The binder covers a largely hydrophobic surface formed by helices near both ends of its target, an ArsR/SmtB family metalloregulator from Hymenobacter. All structures and binding changes here come from prediction, with nothing measured at the bench.

Target sequence: MDALLAAKSASALSDRYRLNIVLALSQQESMPFADVQQLTGLSQPCVSHHLKILTDSGLVRTRKCGRCLSLTLNREAMGQFASFLVNLR

Starting binder, a 70-residue miniprotein: MDEEEAIEEVKRILKKASPYILAALVPVAGGDPEAFMNLFKKFKERGLIDVENEEEEKELAKEILEEIKK

In silico complex, binder last:
Amino acid sequence: MDALLAAKSASALSDRYRLNIVLALSQQESMPFADVQQLTGLSQPCVSHHLKILTDSGLVRTRKCGRCLSLTLNREAMGQFASFLVNLR
Amino acid sequence: MDEEEAIEEVKRILKKASPYILAALVPVAGGDPEAFMNLFKKFKERGLIDVENEEEEKELAKEILEEIKK
């Protein structure tokens, strides 16, 4: 993981709502967008904002299934970020 | 932004938000409390965790561990 991507990942995880989304995804294979709205209590535009930050960091993936949006945790990227932090100078 | 600037940005973010970042990473380590405490200790030794006193530090670590247990 390069340092620019690591900075995006650190920033993406620096929010209590995004933390809760990542923690929820860590416990299941995927979750629909509606479940993220229920989890956070946020409006659709606010959820979309947070998801864009998470997806831009590479930590979360989205998939369209017709008109529905589903989220998954990129566990490989999470592991790479953890390794970057452990070796951080 | 070059590599050195990006590394400094990561350090700056960690100083402000390391508890959130640490909590997010524990599931990757298999949810092991000992692995989390080792990572927490490393961040503290590097000055990446900004807590006022030892009591607040312990409460923060416990809160993070409870979040990963759910």
């Amino acid at each position: 993981m390069d340092a620019l991507l690591a900075a995006k990942s650190a920033s993406a995880l620096s929010d209590r709502y995004r933390l809760n989304i990542v923690l929820a995804l860590s416990q299941q294979e995927s979750m629909p967008f509606a479940d993220v709205q229920q989890l956070t209590g946020l409006s659709q535009p606010c959820v979309s904002h947070h998801l864009k930050i998470l997806t831009d960091s590479g930590l979360v993936r989205t998939r369209k299934c017709g008109r529905c949006l589903s989220l998954t945790l990129n566990r490989e990227a999470m592991g790479q970020f953890a390794s970057f932090l452990v070796n951080l100078r | 932004m070059d590599e050195e600037e990006a590394i400094e940005e990561v350090k700056r973010i960690l100083k402000k938000a390391s508890p959130y970042i640490l909590a997010a990473l524990v599931p990757v380590a298999g949810g092991d409390p000992e692995a989390f405490m080792n990572l927490f200790k490393k961040f503290k030794e590097r000055g990446l965790i900004d807590v006022e006193n030892e009591e607040e530090e312990k409460e923060l670590a416990k809160e993070i561990l409870e979040e990963i247990k759910k």

The binder's first helix supplies most of the interface, with help from F43 and R46 on its second. Substitutions always refer to the binder, and each step is compared with the working design, the best one so far.

Step 1, A6→L, leaves predicted affinity about the same. Leucine meets target A3 and L4 just as alanine does, so this end of the helix seems to have spare room but little to gain from filling it. Alanine stays.

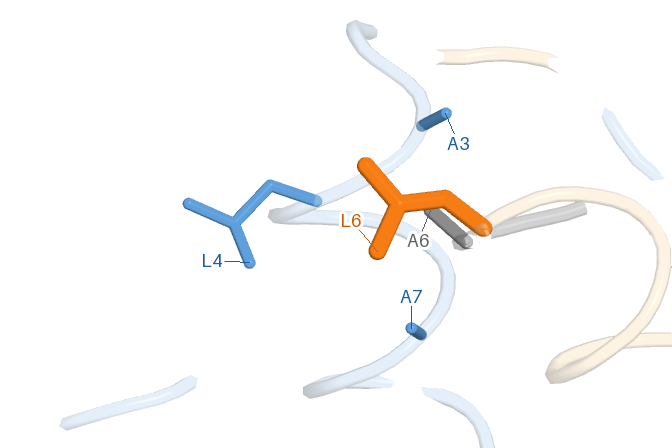
A6→L beside target A3, L4 and A7, with the old side chain gray, the new one orange and target residues blue. In every panel, a dashed line is a polar contact in that particular model; the discussion ignores those that don't recur across predictions.

In step 2, P27→F lowers predicted affinity and is dropped. Proline rests against target L23 and S26, whereas the phenylalanine variant cannot be placed reliably. The ring may be too bulky, or proline may help shape this end of the helix.

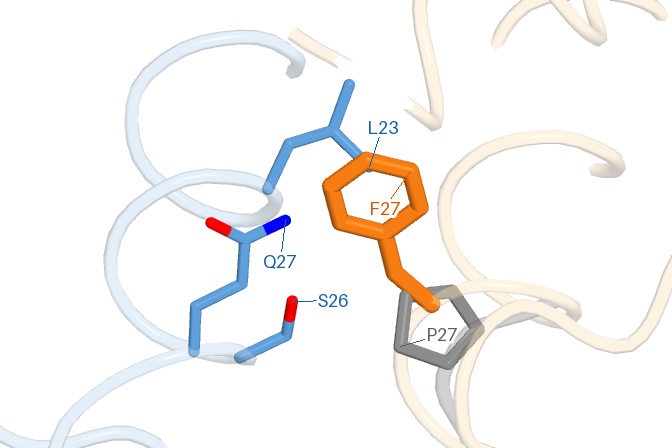
P27→F with target L23, S26 and Q27.

Step 3 pairs L14→M with A17→G, and predicted affinity holds level. Methionine takes over leucine's contact with target L85, while glycine gives up alanine's contact with target S14. Elsewhere, binder I7 reaches target A3 and L88, and binder V28 reaches target G79. Gains and losses may cancel, and neither substitution is kept.

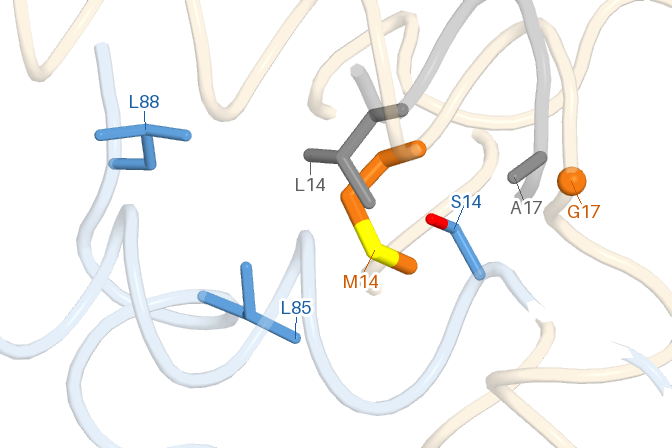
L14→M and A17→G near target S14, L85 and L88.

With S18→A and A29→L in step 4, predicted affinity is higher, and both enter the working design. Neither position touches the target consistently before or after, so contacts don't explain the gain. Alanine favors helices more than serine does and might steady the fold, but the two effects can't be separated.

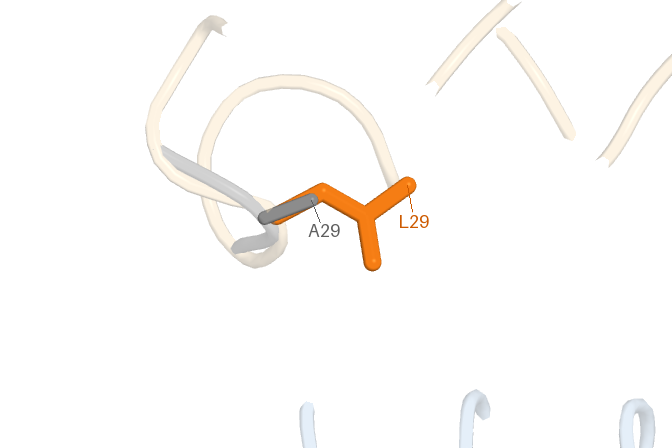
A29→L, with no target residue near enough to draw.

Step 5, K11→D plus A24→Y, sends predicted affinity far lower. In the working design, lysine lies against target L88 and hydrogen-bonds to the backbone of target R89, while A24 sits on target L13. The variant has no trustworthy bound arrangement. Aspartate is short and oppositely charged, and tyrosine may overfill alanine's space, so either could be responsible. Both are discarded.

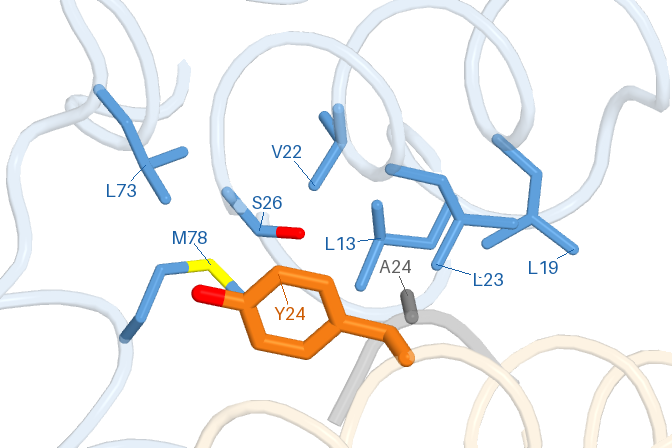
A24→Y amid target L13, L19, V22, L23 and M78.

A23→M, step 6, raises predicted affinity and is carried forward. The partner is still target L19, but a long, flexible, nonpolar side chain can plausibly cover more of that leucine than a methyl group can.

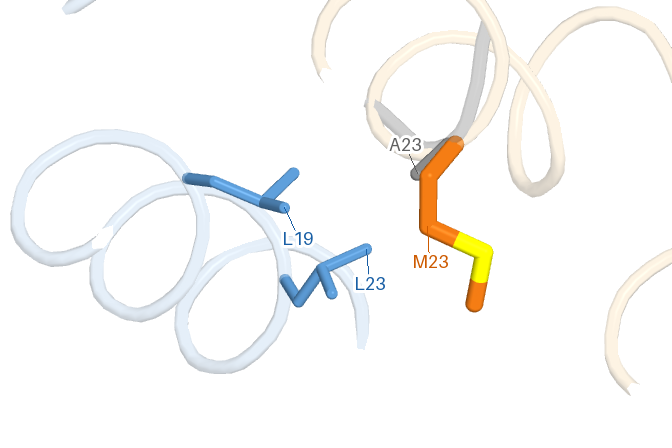
A23→M next to target L19 and L23.

Predicted affinity falls with K11→P in step 7. Proline keeps neither lysine's contact with target L88 nor its hydrogen bond to target R89. It also lacks the backbone NH that a helix needs, and distortion could explain why binder E9 leaves target A7 and binder I21 leaves target L13. Lysine stays.

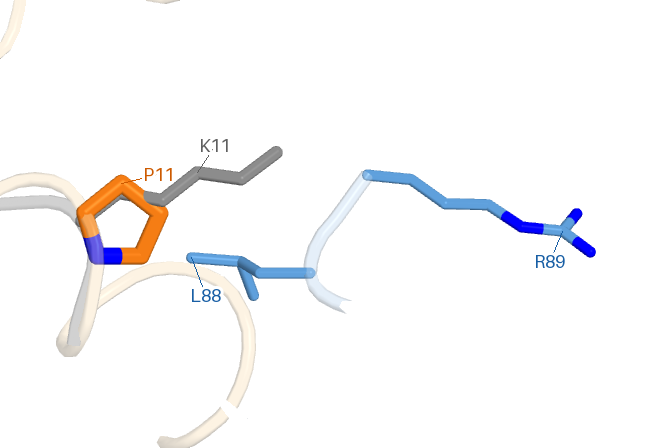
K11→P with target L88 and R89.

Step 8 introduces I21→K and V28→K, and predicted affinity is much lower. Isoleucine nestles among target A10, L13 and F81, and valine lies on target M78. With the lysines, the prediction finds no dependable complex. Burying charge against such greasy partners is the likely cost, though its split between the positions is unknown. Neither is kept.

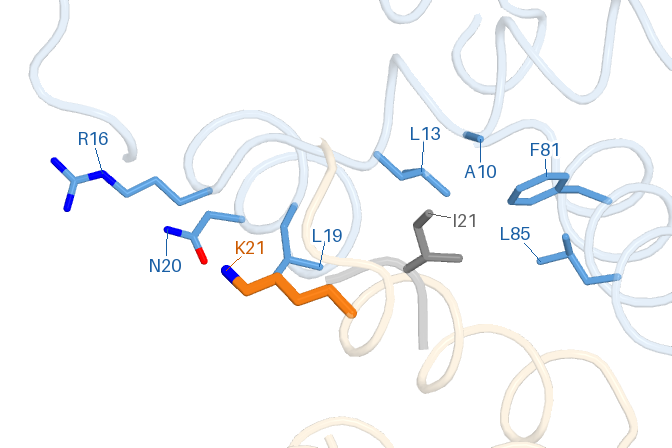
I21→K, overlaid on the earlier design's pose, among target A10, L13, F81 and L85.

For V10→A with L14→S, step 9, predicted affinity comes out higher. Alanine retains valine's partners, target A6, A7 and F84. Where leucine pressed on target L85, serine only grazes target A10, F81 and L85. Further along, binder Y20, L25 and V28 pick up target L19, M78 and R75 respectively, while binder P27 eases off target L23 and S26 and binder E9 leaves target A7. Smaller side chains may let the helix settle differently, though neither substitution can be credited alone. Both join the working design.

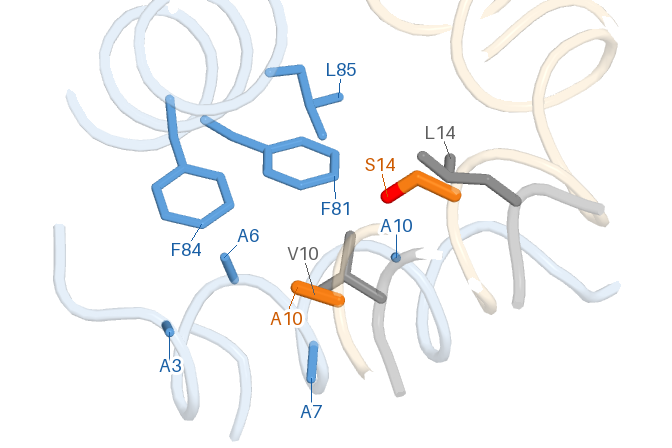
V10→A and L14→S facing target A6, A7, A10, F81, F84 and L85.

Step 10 combines A6→L with A17→K, and predicted affinity drops sharply. The alanines touch target A3 and L4, and target S14, respectively, but the variant has no reliable placement. Since A6→L is neutral in step 1, suspicion falls on the long, charged lysine, although the surrounding design has changed since then. Both alanines remain.

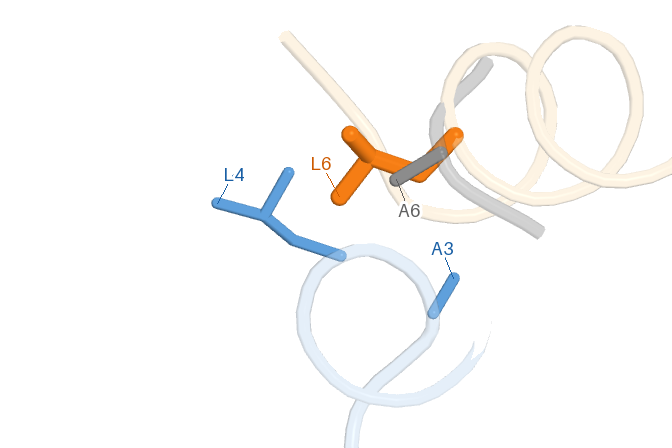
A6→L beside target A3 and L4.

E54→L in step 11 gives lower predicted affinity and is set aside. This third-helix position has no lasting target contact as either residue, so the interface offers no explanation. Replacing a charge with a hydrophobic group may unsettle the binder itself.

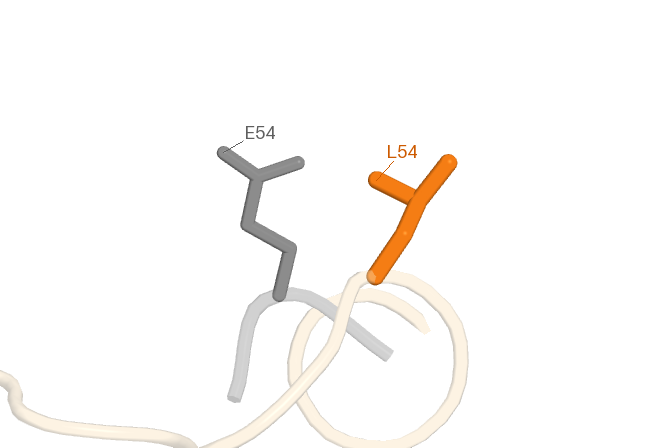
E54→L, with no target residue in drawing range.

Step 12, K15→R with R46→A, also lowers predicted affinity. Position 15 stays clear of the target either way. R46, however, lies along target V86 and L88 and hydrogen-bonds to the backbone of both. Alanine keeps only the V86 contact, and binder L48 loses target L88 too. That makes the missing arginine the likelier cause, and the working design stands.

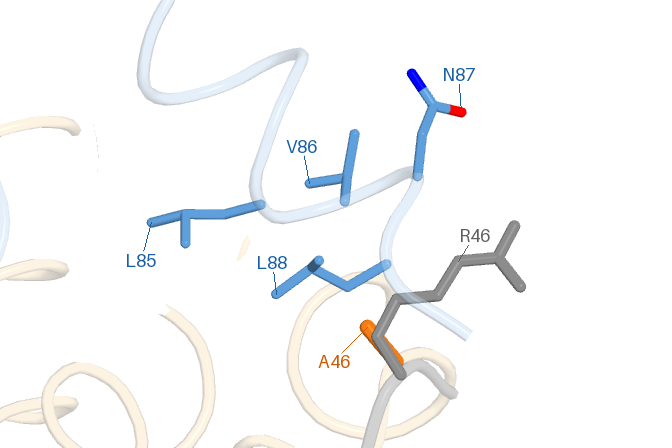
R46→A by target L85, V86, N87 and L88.

L25→V and P27→F together, step 13, leave predicted affinity far lower. Leucine spans target M78 and A82, and proline now just brushes target L23 and S26. The variant's position on the target is uncertain. Valine has less reach and suits a helix less well, which may add to the penalty P27→F carries alone in step 2. Both are rejected.

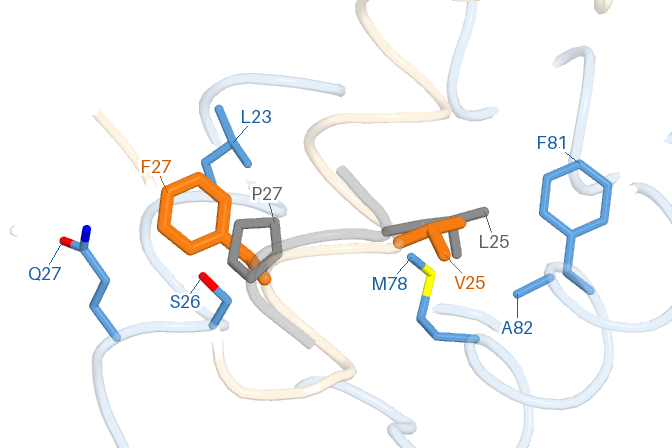
L25→V and P27→F with target L23, S26, M78, F81 and A82.

In step 14, A10→G plus F43→H brings a large fall in predicted affinity. Binder A10 fits against target A6, A7 and F84, and binder F43 covers target L85 and V86. No convincing complex emerges for the variant. Glycine removes the methyl group and loosens the helix, while histidine brings polarity to a nonpolar patch. Either might do the damage, and neither is kept.

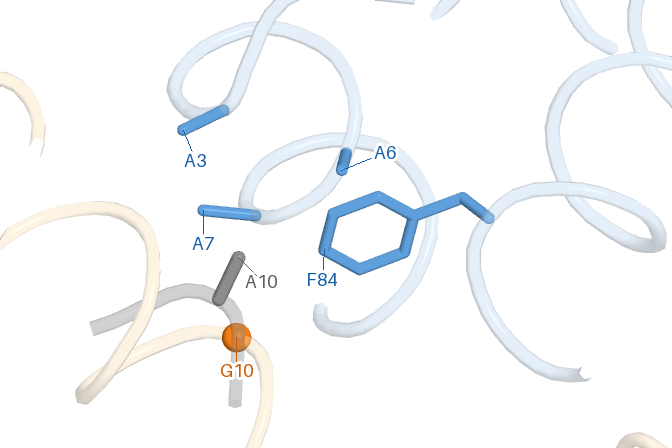
A10→G facing target A3, A6, A7 and F84.

Step 15 is L25→N alone, and predicted affinity is far lower. Leucine's fit against target M78 and A82 gives way to an unreliable pose. Asparagine is close to leucine in size, which suggests that the site needs hydrophobic character, perhaps along with leucine's helix preference. Leucine stays.

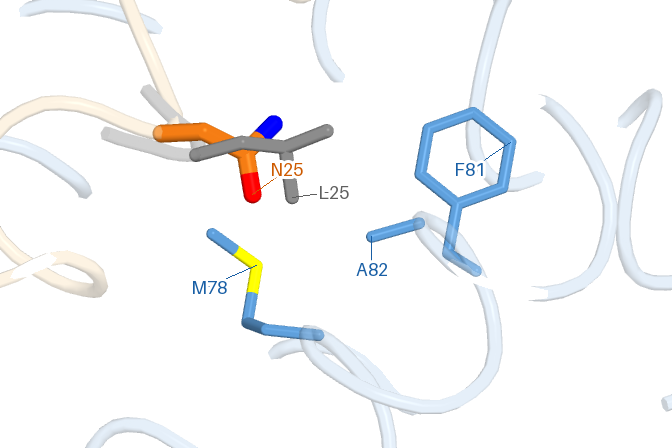
L25→N, overlaid on the earlier design's pose, near target M78, F81 and A82.

With A17→K and P27→F in step 16, predicted affinity is again much lower. Lysine still meets target S14, and phenylalanine leans on target L23, which proline only skims. Binder M23 also reaches target L23. Binder V28 gains target L73 and trades its packing on target R75 for a backbone hydrogen bond, while binder R46 stops packing against target L88. The new contacts don't account for the drop, though the rearrangement may reflect crowding. Neither substitution is adopted.

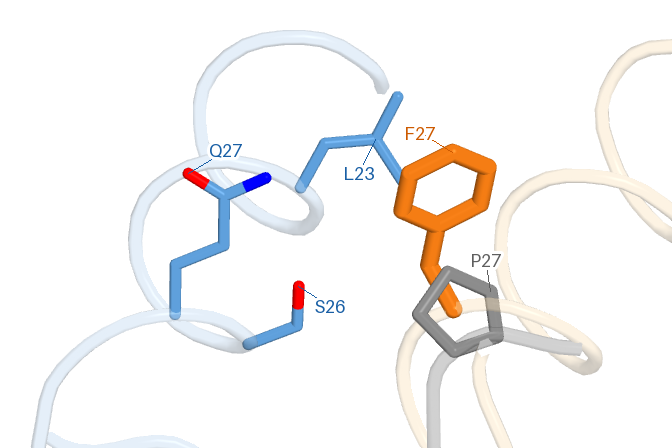
P27→F alongside target L23, S26 and Q27.

Step 17, K11→S with A17→N, cuts predicted affinity steeply. Serine hardly reaches target L88, where lysine lies flush, and binder L48 loses that leucine as well. Asparagine contacts target L19 in place of alanine's partner, target S14. A weaker hold on L88 and a polar amide against a leucine could both contribute, so both are dropped.

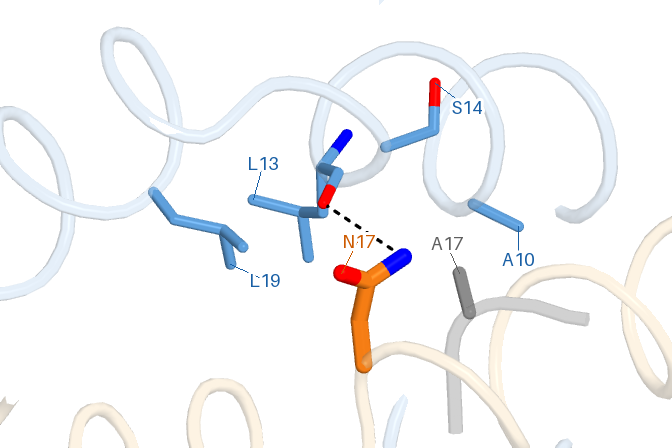
A17→N among target A10, L13, S14 and L19.

The best design overall is the one from step 9, carrying V10→A, L14→S, S18→A, A23→M and A29→L. Its predicted affinity is far higher than the starting binder's, and its modelled interface is confident.

Final sequence: MDEEEAIEEAKRISKKAAPYILMALVPVLGGDPEAFMNLFKKFKERGLIDVENEEEEKELAKEILEEIKK

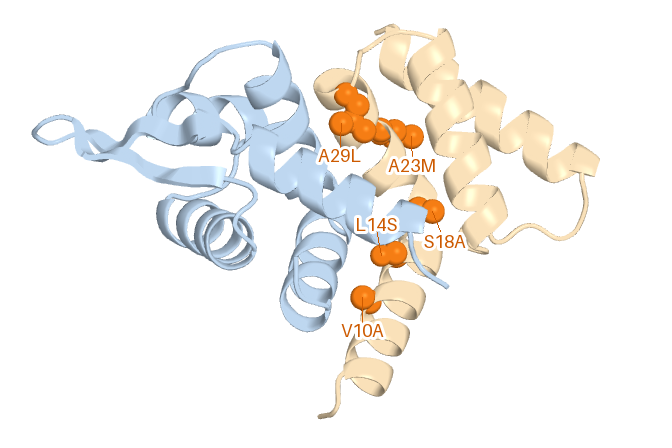
The whole final complex, with the target pale blue, the binder pale orange and side chains that differ from the start as orange spheres.

For this target, the predictions favor a helix with a hydrophobic face: binder I21 among target A10, L13 and F81, M23 on target L19, L25 on target M78 and A82, and V28 on target R75 and M78. Binder L29 also meets target A82 in the final model. Single substitutions give the clearest support to M23 and L25. Small residues look best at binder positions 10, 14, 17 and 24, though that evidence comes from paired changes.

Around target L85, V86 and L88, the predictions favor nonpolar F43 and L48 on the binder, with the long side chains of K11 and R46 lying against L88 and the arginine bonding to the target's backbone. They argue against polar or charged groups at binder positions 21, 25, 28 and 43, larger residues at 17 and 24, phenylalanine at 27, and proline or short side chains at 11, with most of these likewise judged in pairs. Even away from the interface, they favor keeping binder E54 over leucine.